# A minibinder for a DUF3806 domain-containing protein

The target was a DUF3806 domain-containing protein from Acidobacteriaceae.

Target sequence: MTAREQLANTSFESLDAMMQAYAAEAVRVAATEYGKKLDYTAASVDALDSILSALPSVPEAELEWLTKLWGSYFGEVFRRRYSAEWTMSEYPGAKFAVPTLEIGGSRIYPLLKVHRRLTIGASESLANFAEMAQKRLDASHPLAN

Starting minibinder: MKSKKEIKKLKKIYKKELKKAKKSGNSKLATILTVPLLFLDNNNFSVSSSDSNKKVIDFDDDQ

A model of the two together, with the target as the first chain:
């Protein structure tokens, strides 16, 4: 059974456990298939964008896997940097829960961003989003200014 | 915890709305409808309601 199949068949005890397991597999895939070291640093987001730029058009059948794989990693970069919390929360204006990172008084939706990066392309840069998000999150901490 | 039958019904509703969003070219709504479908089978996770006091940094805010 492949790691992809093992993850898909796992009954995770929590969203946090699921996100960390998928992110750990993203690190393995980046190293073994792309020769890239993903170390959960902000700089590693540039490496992730490079991996995604090397992909041809992503087939519909691959979107669930790749969204969970790269989306969980992208979220873990933020969770670890800000000591954030994964929650299943409804997206504003919709009655649908998505994996959400709660960072102080702010929310981000890493899997939505990665899904757009995969389906629309380089105009949905993860590195650009991360840079903008970090500036806003840092500004939200008055003691840090 | 949602039953298998309830999850199947929710999937049908989400997929119907997704088709409408794709036909109208609403790529943002298409994203918002697609990603939750990936987690419906993980129904043991608690769901929080939307909190209007939270500041959202949305995926298209870097435009």
């Amino acid at each position: 059974m492949t790691a992809r199949e093992q993850l898909a068949n796992t009954s995770f005890e929590s969203l946090d456990a699921m996100m960390q397991a998928y992110a750990a597999e993203a690190v393995r895939v980046a190293a073994t298939e792309y020769g890239k070291k993903l170390d959960y640093t902000a700089a590693s987001v540039d490496a992730l964008d490079s991996i995604l730029s090397a992909l041809p058009s992503v087939p519909e059948a691959e979107l669930e896997w790749l969204t969970k794989l790269w989306g969980s990693y992208f979220g873990e970069v933020f969770r670890r940097r800000y000591s954030a919390e994964w929650t299943m929360s409804e997206y504003p204006g919709a009655k649908f829960a998505v994996p959400t990172l709660e960072i102080g008084g702010s929310r981000i939706y890493p899997l939505l961003k990665v899904h757009r990066r995969l389906t629309i392309g380089a105009s949905e840069s993860l590195a650009n989003f991360a840079e903008m998000a970090q500036k806003r999150l840092d500004a939200s901490h008055p003691l840090a200014n | 915890m949602k039953s298998k039958k309830e999850i199947k019904k929710l999937k049908k509703i989400y997929k119907k709305e997704l088709k409408k969003a794709k036909k109208s070219g609403n790529s943002k709504l298409a994203t918002i409808l697609t990603v939750p479908l990936l987690f419906l089978d993980n129904n043991n996770f608690s769901v929080s309601s939307s909190d209007s006091n939270k500041k959202v940094i949305d995926f298209d805010d870097d435009q």

All structures and outcomes here were computed with a predictive model, not measured, and real binding may differ.

## The surfaces around target E102 and F96

Following K54L in the first trial, the target was predicted to be bound about as well as by the starting design. The binder's loop residue K54 had formed a salt bridge with target E102 and a hydrogen bond to the backbone of G104. Leucine gave up both but lay against target E102, G105 and R107, so the polar bonds appeared dispensable. The change was set aside.

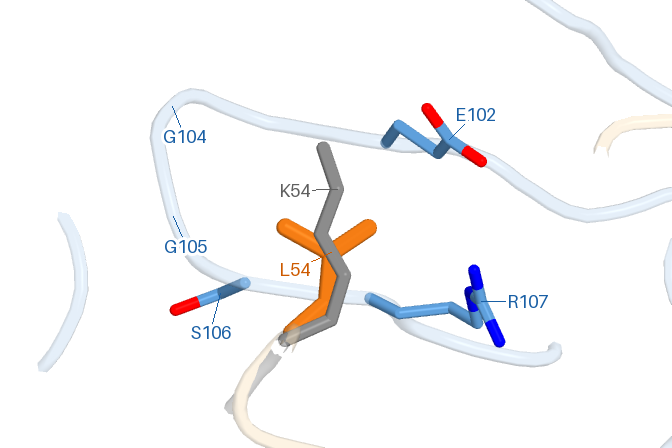
K54L beside target E102, G104, G105, S106 and R107, with the old side chain gray, the new one orange and target residues blue. These views use one predicted model apiece and draw its polar contacts as dashes; a bond that most other predictions lack is treated as absent in the text.

Modelling P36A suggested better binding. In the binder's second helix, proline had rested against target F96, A97 and V98, which alanine only grazed. However, binder L29 now reached F96, and binder K28 hydrogen-bonded to target Y91. Proline lacks the amide hydrogen that a regular helix uses, so removing it may have let the helix settle more favorably. This became the best design so far.

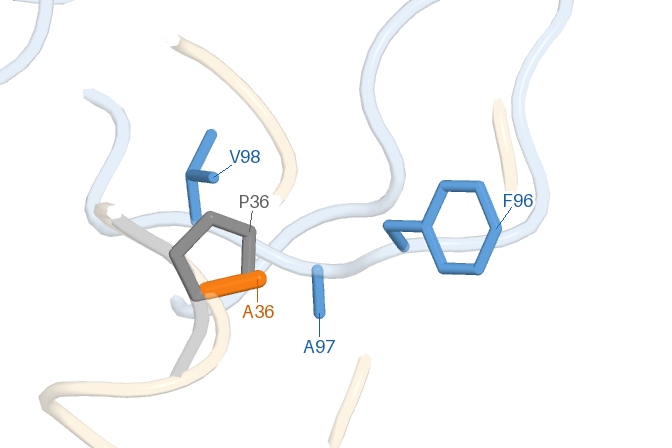
P36A beside target F96, A97 and V98.

For S48K, the prediction was that binding held steady. This loop position paired its backbone with target M88 and E90, as serine and lysine can both do. Lysine added contact with target T87, while binder K28 lost its hold on Y91. The change was not kept.

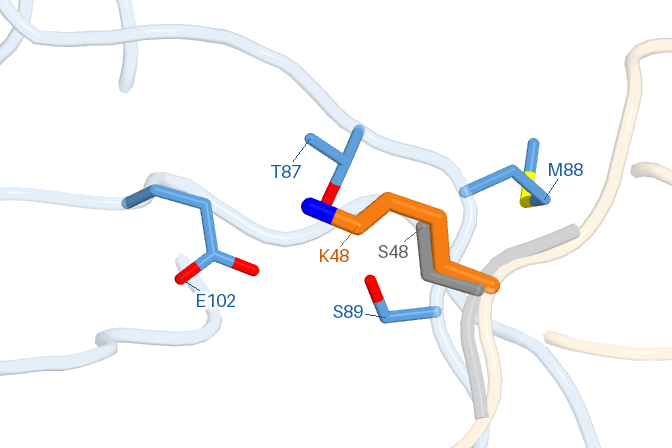
S48K beside target T87, M88, S89 and E102.

Following I32L, N43W and F59I together, binding was expected to be worse than for the best design so far. Binder L32 added contact with target F96 and L112, and W43 reached A97. Binder F59 had lain against target L112, K113 and R116, but the pose shifted, and I59 occupied the site around I108, F129 and M132 previously held by binder I57. The rearrangement may have cost more than the new contacts supplied, though no single change could be blamed.

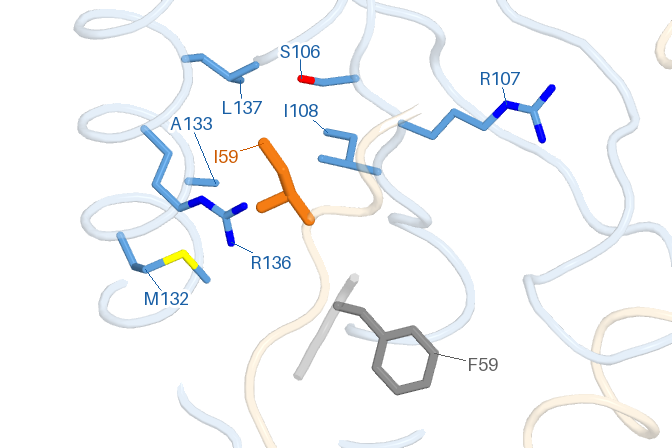
F59I, with the old binder laid onto the new pose, beside target S106, R107, I108, M132, A133, R136 and L137.

Modelling L33I, S48K and K54L together suggested better binding. Binder I33, in the second helix, touched target F96 as leucine had, and binder A36 now also rested there. L54 gave up the salt bridge to target E102, and K48 formed one instead, despite the like charge of target R107 nearby. S48K and K54L had each been neutral alone, so removing one lysine may have freed E102 for the other. L33I was never tested alone, however, and the credit could not be divided. All three joined P36A in the best design so far.

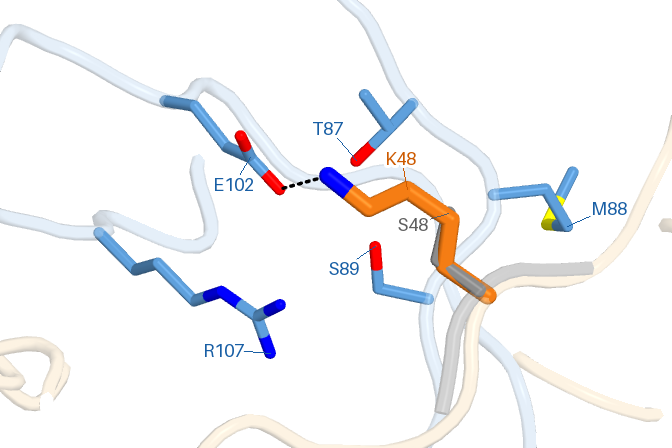
S48K beside target T87, M88, S89, E102 and R107.

## The hydrophobic patch around target M18 and M88

For F45S, the prediction was that binding deteriorated. The binder's F45 had extended from its loop across target F12, S14, L15, M18 and M88. Serine retained only M88, and a small polar group probably left this largely nonpolar patch uncovered.

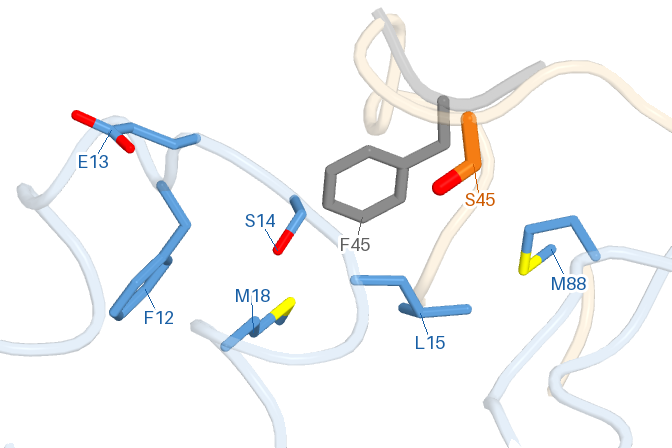
F45S beside target F12, E13, S14, L15, M18 and M88.

Following F45G, the target was again predicted to be bound less well than by the best design so far. Glycine made no lasting contact with the patch. It may also have loosened the loop, but loss of the ring was the simplest explanation shared with serine.

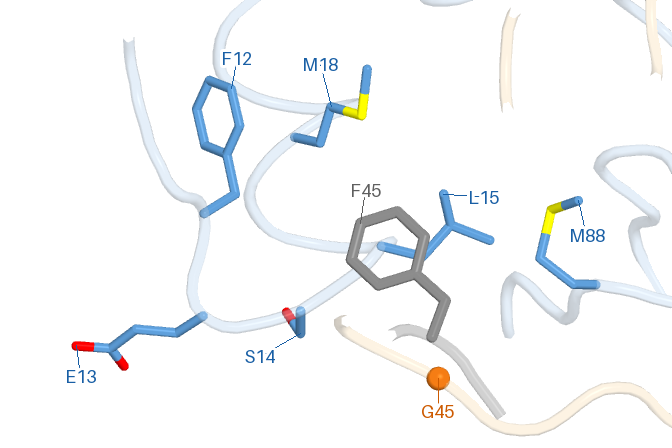
F45G beside target F12, E13, S14, L15, M18 and M88.

Modelling I32L, A36S and F39A together suggested much poorer binding. Binder L32 spread onto target F96, V98 and L112, and S36 traded contact with F96 for a hydrogen bond to the backbone of A97. In the same helix, F39 had nestled among target M18, M19, K68, M88, P99 and L111, of which alanine kept only M88 and P99. Emptying this pocket was a plausible cause, although the trial did not isolate it.

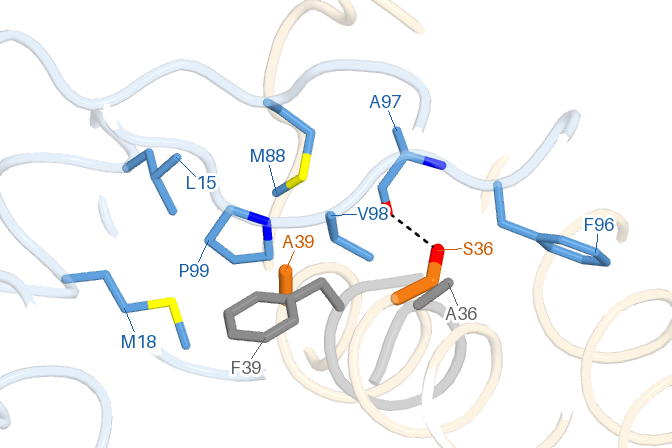
F39A and A36S beside target L15, M18, M88, F96, A97, V98 and P99.

## Target H115 and the partners of the binder's loop

For T34L, the prediction was that binding held steady. Both side chains lay against target H115 from the binder's second helix, and binder T31 gained a hydrogen bond to R116. The larger, more hydrophobic residue found no additional partner, and threonine was retained.

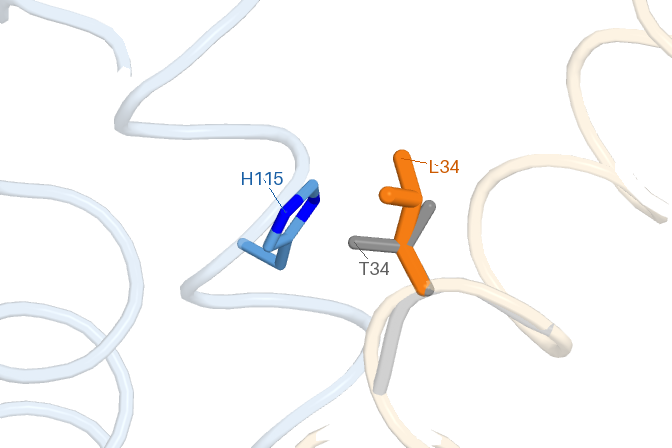
T34L beside target H115.

Following N42E, S46P and S49K, binding was expected to match that of the best design so far. Binder position 42 lost contact with target M18, position 46 still only brushed M88, and position 49 lost its faint contact with E90 and R107. A hydrogen bond to the backbone of target F12 passed from binder N44 to N43. These loop positions seemed peripheral, and none of the changes was kept.

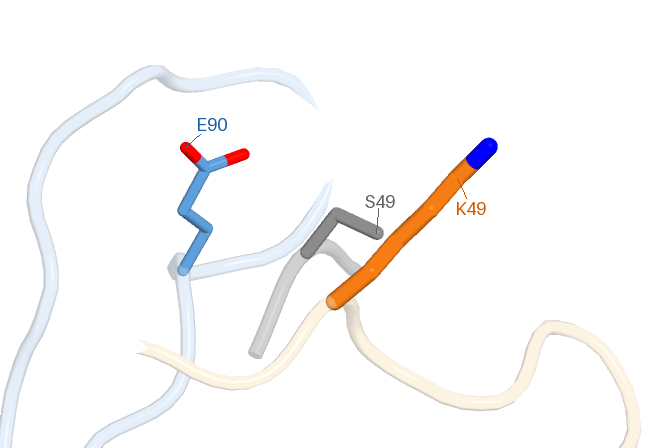
S49K beside target E90.

Modelling A36W, K55Q and D58L together suggested poorer binding. Binder W36 reached target A97 as well as F96, and Q55 added contact with S106. L58 touched target Y91 and Y109 but could not make aspartate's hydrogen bond to Y91. Binder K28 also lost its bond to Y91, and Y14 its bond to the backbone of target K95. Added bulk apparently did not make up for these losses, though each change's share was unknown.

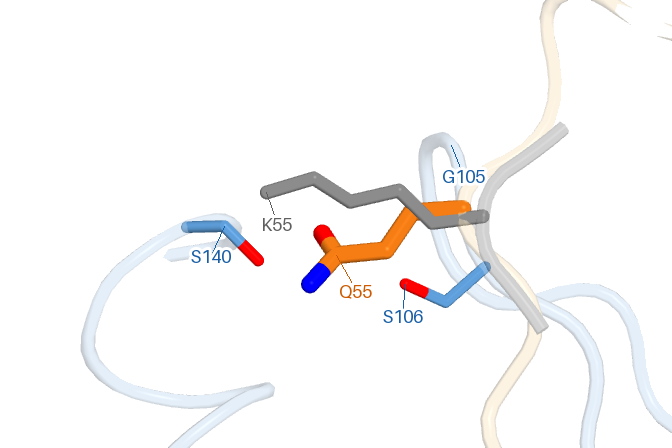
K55Q beside target G105, S106 and S140.

For K55Y, the prediction was that binding held steady. Lysine and tyrosine made the same backbone hydrogen bonds to target G105 and R107. Recognition here appeared to run through the main chain, leaving the side chain free to vary. Lysine stayed.

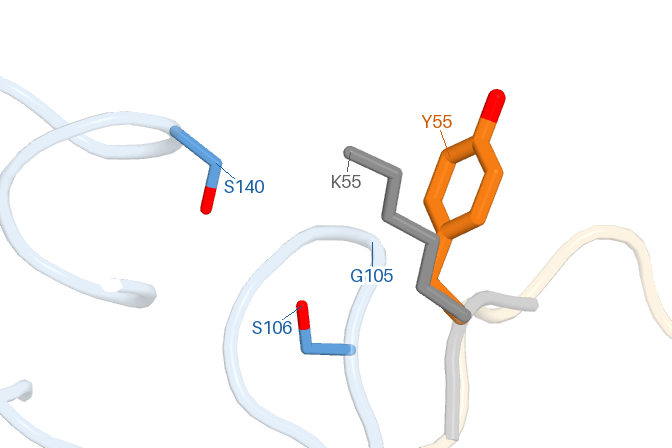
K55Y beside target G105, S106 and S140.

## The target's hydrophobic patch and neighboring strands

Following F45K, the target was predicted to be bound less well than by the best design so far. Lysine only skimmed target F12, E13 and S14, losing the ring's contacts with L15, M18 and M88. Length evidently did not substitute for a broad nonpolar face, and a charged tip would be costly to bury there.

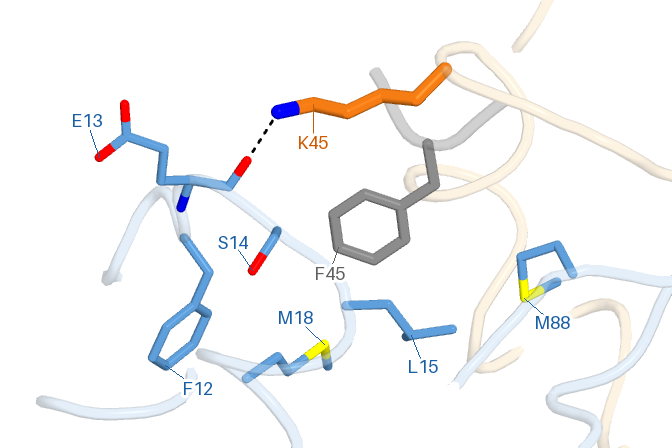
F45K beside target F12, E13, S14, L15, M18 and M88.

Modelling L54V suggested unchanged binding. The shorter valine kept contact with target R107 but no longer reached E102 or G105, implying that those contacts contributed little. Like leucine, it would not compete with binder K48 for E102. Leucine was retained.

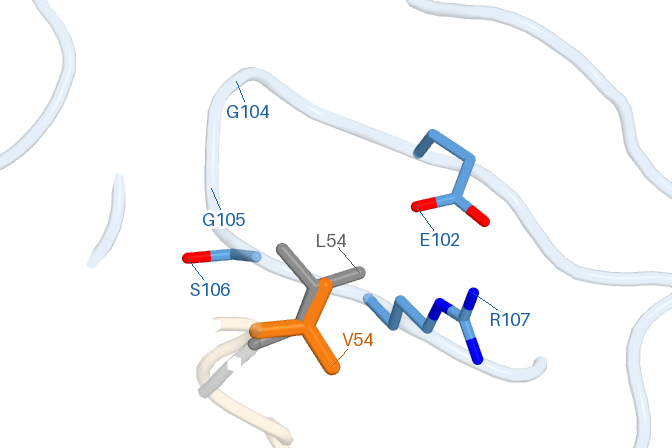
L54V beside target E102, G104, G105, S106 and R107.

For Y14L, F45M and K48P together, the prediction was that binding deteriorated sharply. In the binder's first helix, L14 still touched target F96 but lost tyrosine's hydrogen bond to the backbone of K95. M45, though hydrophobic, found no stable place on the patch. P48 lost both the salt bridge to target E102 and the backbone pairing with M88 and E90, consistent with proline's inability to donate a backbone hydrogen bond. Any of these losses could have contributed.

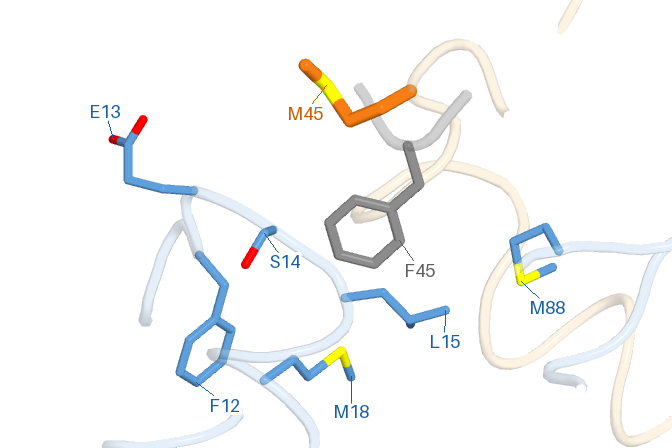
F45M beside target F12, E13, S14, L15, M18 and M88.

Following Y14F, F39V and V56A, binding was expected to be far worse than for the best design so far. Binder F14 kept target F96 but lacked the hydroxyl for bonding to K95. V39 retained target M18, M88 and P99 while losing M19, K68 and L111, and A56 largely withdrew from Y109. The underfilled pocket recalled F39A, but again the effect was not isolated.

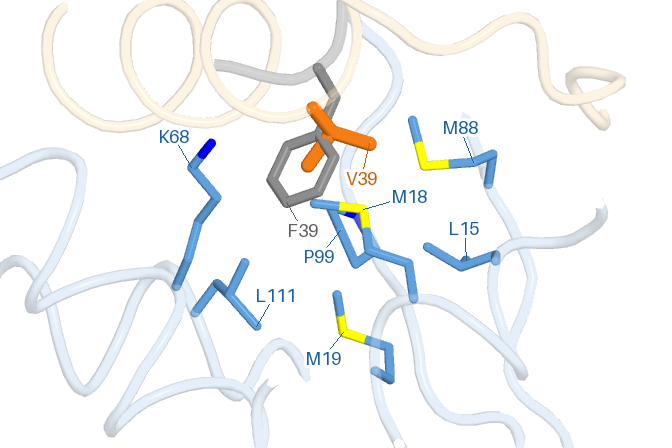
F39V beside target L15, M18, M19, K68, M88, P99 and L111.

Modelling Y14L, V47A and D62E together suggested much poorer binding. Binder L14 again lacked the bond to target K95, and A47 scarcely reached A97. In the binder's tail, D62 had formed a salt bridge with target K113, hydrogen-bonded to the backbone of F129 and touched M132. Glutamate held none of these contacts despite its identical charge, which hinted that side-chain length mattered, although the other changes may have shared the cost.

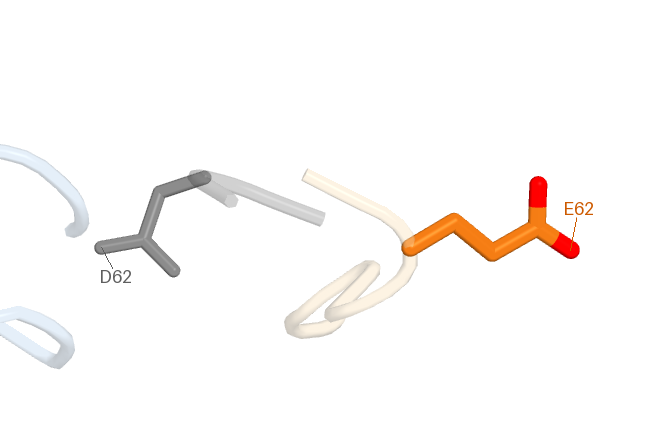
D62E, with the old binder laid onto the new pose and no target residue close enough to be drawn.

For F39A, F45I and K48R together, the prediction was that binding deteriorated sharply. Binder R48 preserved the backbone pairing and the salt bridge to target E102. By contrast, A39 kept only target M88 and P99, and I45 only M88. Losing both aromatic rings was the likeliest explanation, though arginine was not tested alone.

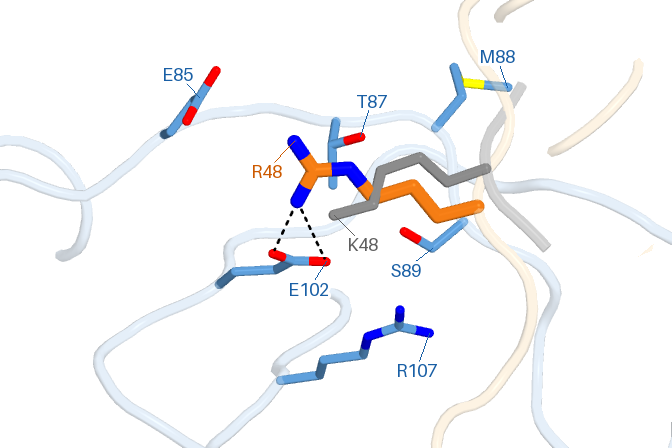
K48R beside target E85, T87, M88, S89, E102 and R107.

## What the target favors

The best design overall came from the fifth trial and carried L33I, P36A, S48K and K54L. It was predicted to bind far better than the starting design, with a confidently modelled interface.

Final minibinder: MKSKKEIKKLKKIYKKELKKAKKSGNSKLATIITVALLFLDNNNFSVKSSDSNLKVIDFDDDQ

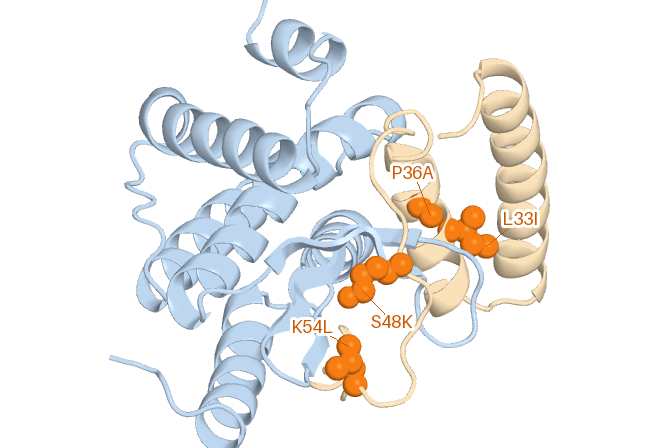
The whole final complex, with the target pale blue, the binder pale orange and side chains that differ from the start as orange spheres.

The predictions favored phenylalanine at binder positions 45 and 39, covering the nonpolar surface around target L15, M18, M88, P99 and L111. The evidence was firmest at 45, where serine, glycine and lysine each weakened predicted binding alone. Smaller residues at 39 fared badly too, but only in combinations. Beside target F96, the predictions preferred alanine to proline at binder position 36.

Along the loop, they favored intact backbone pairing at binder positions 48 and 55, and lysine at 48 facing target E102, together with leucine or valine at 54 in a design carrying I33. Binder I57, never varied, held the hydrophobic site around target I108 and F129. Binder Y14, D58, F59 and D62 seemed worth preserving for their respective contacts with target K95, Y91, L112 and K113, although each was changed only alongside others.

Binder positions 34, 42, 46, 49 and 55 tolerated the substitutions tried in the neutral trials. The predictions argued against shrinking the aromatic anchors, placing proline in the paired backbone at 48, or assuming that a similar charge or extra bulk would reproduce a well-placed contact.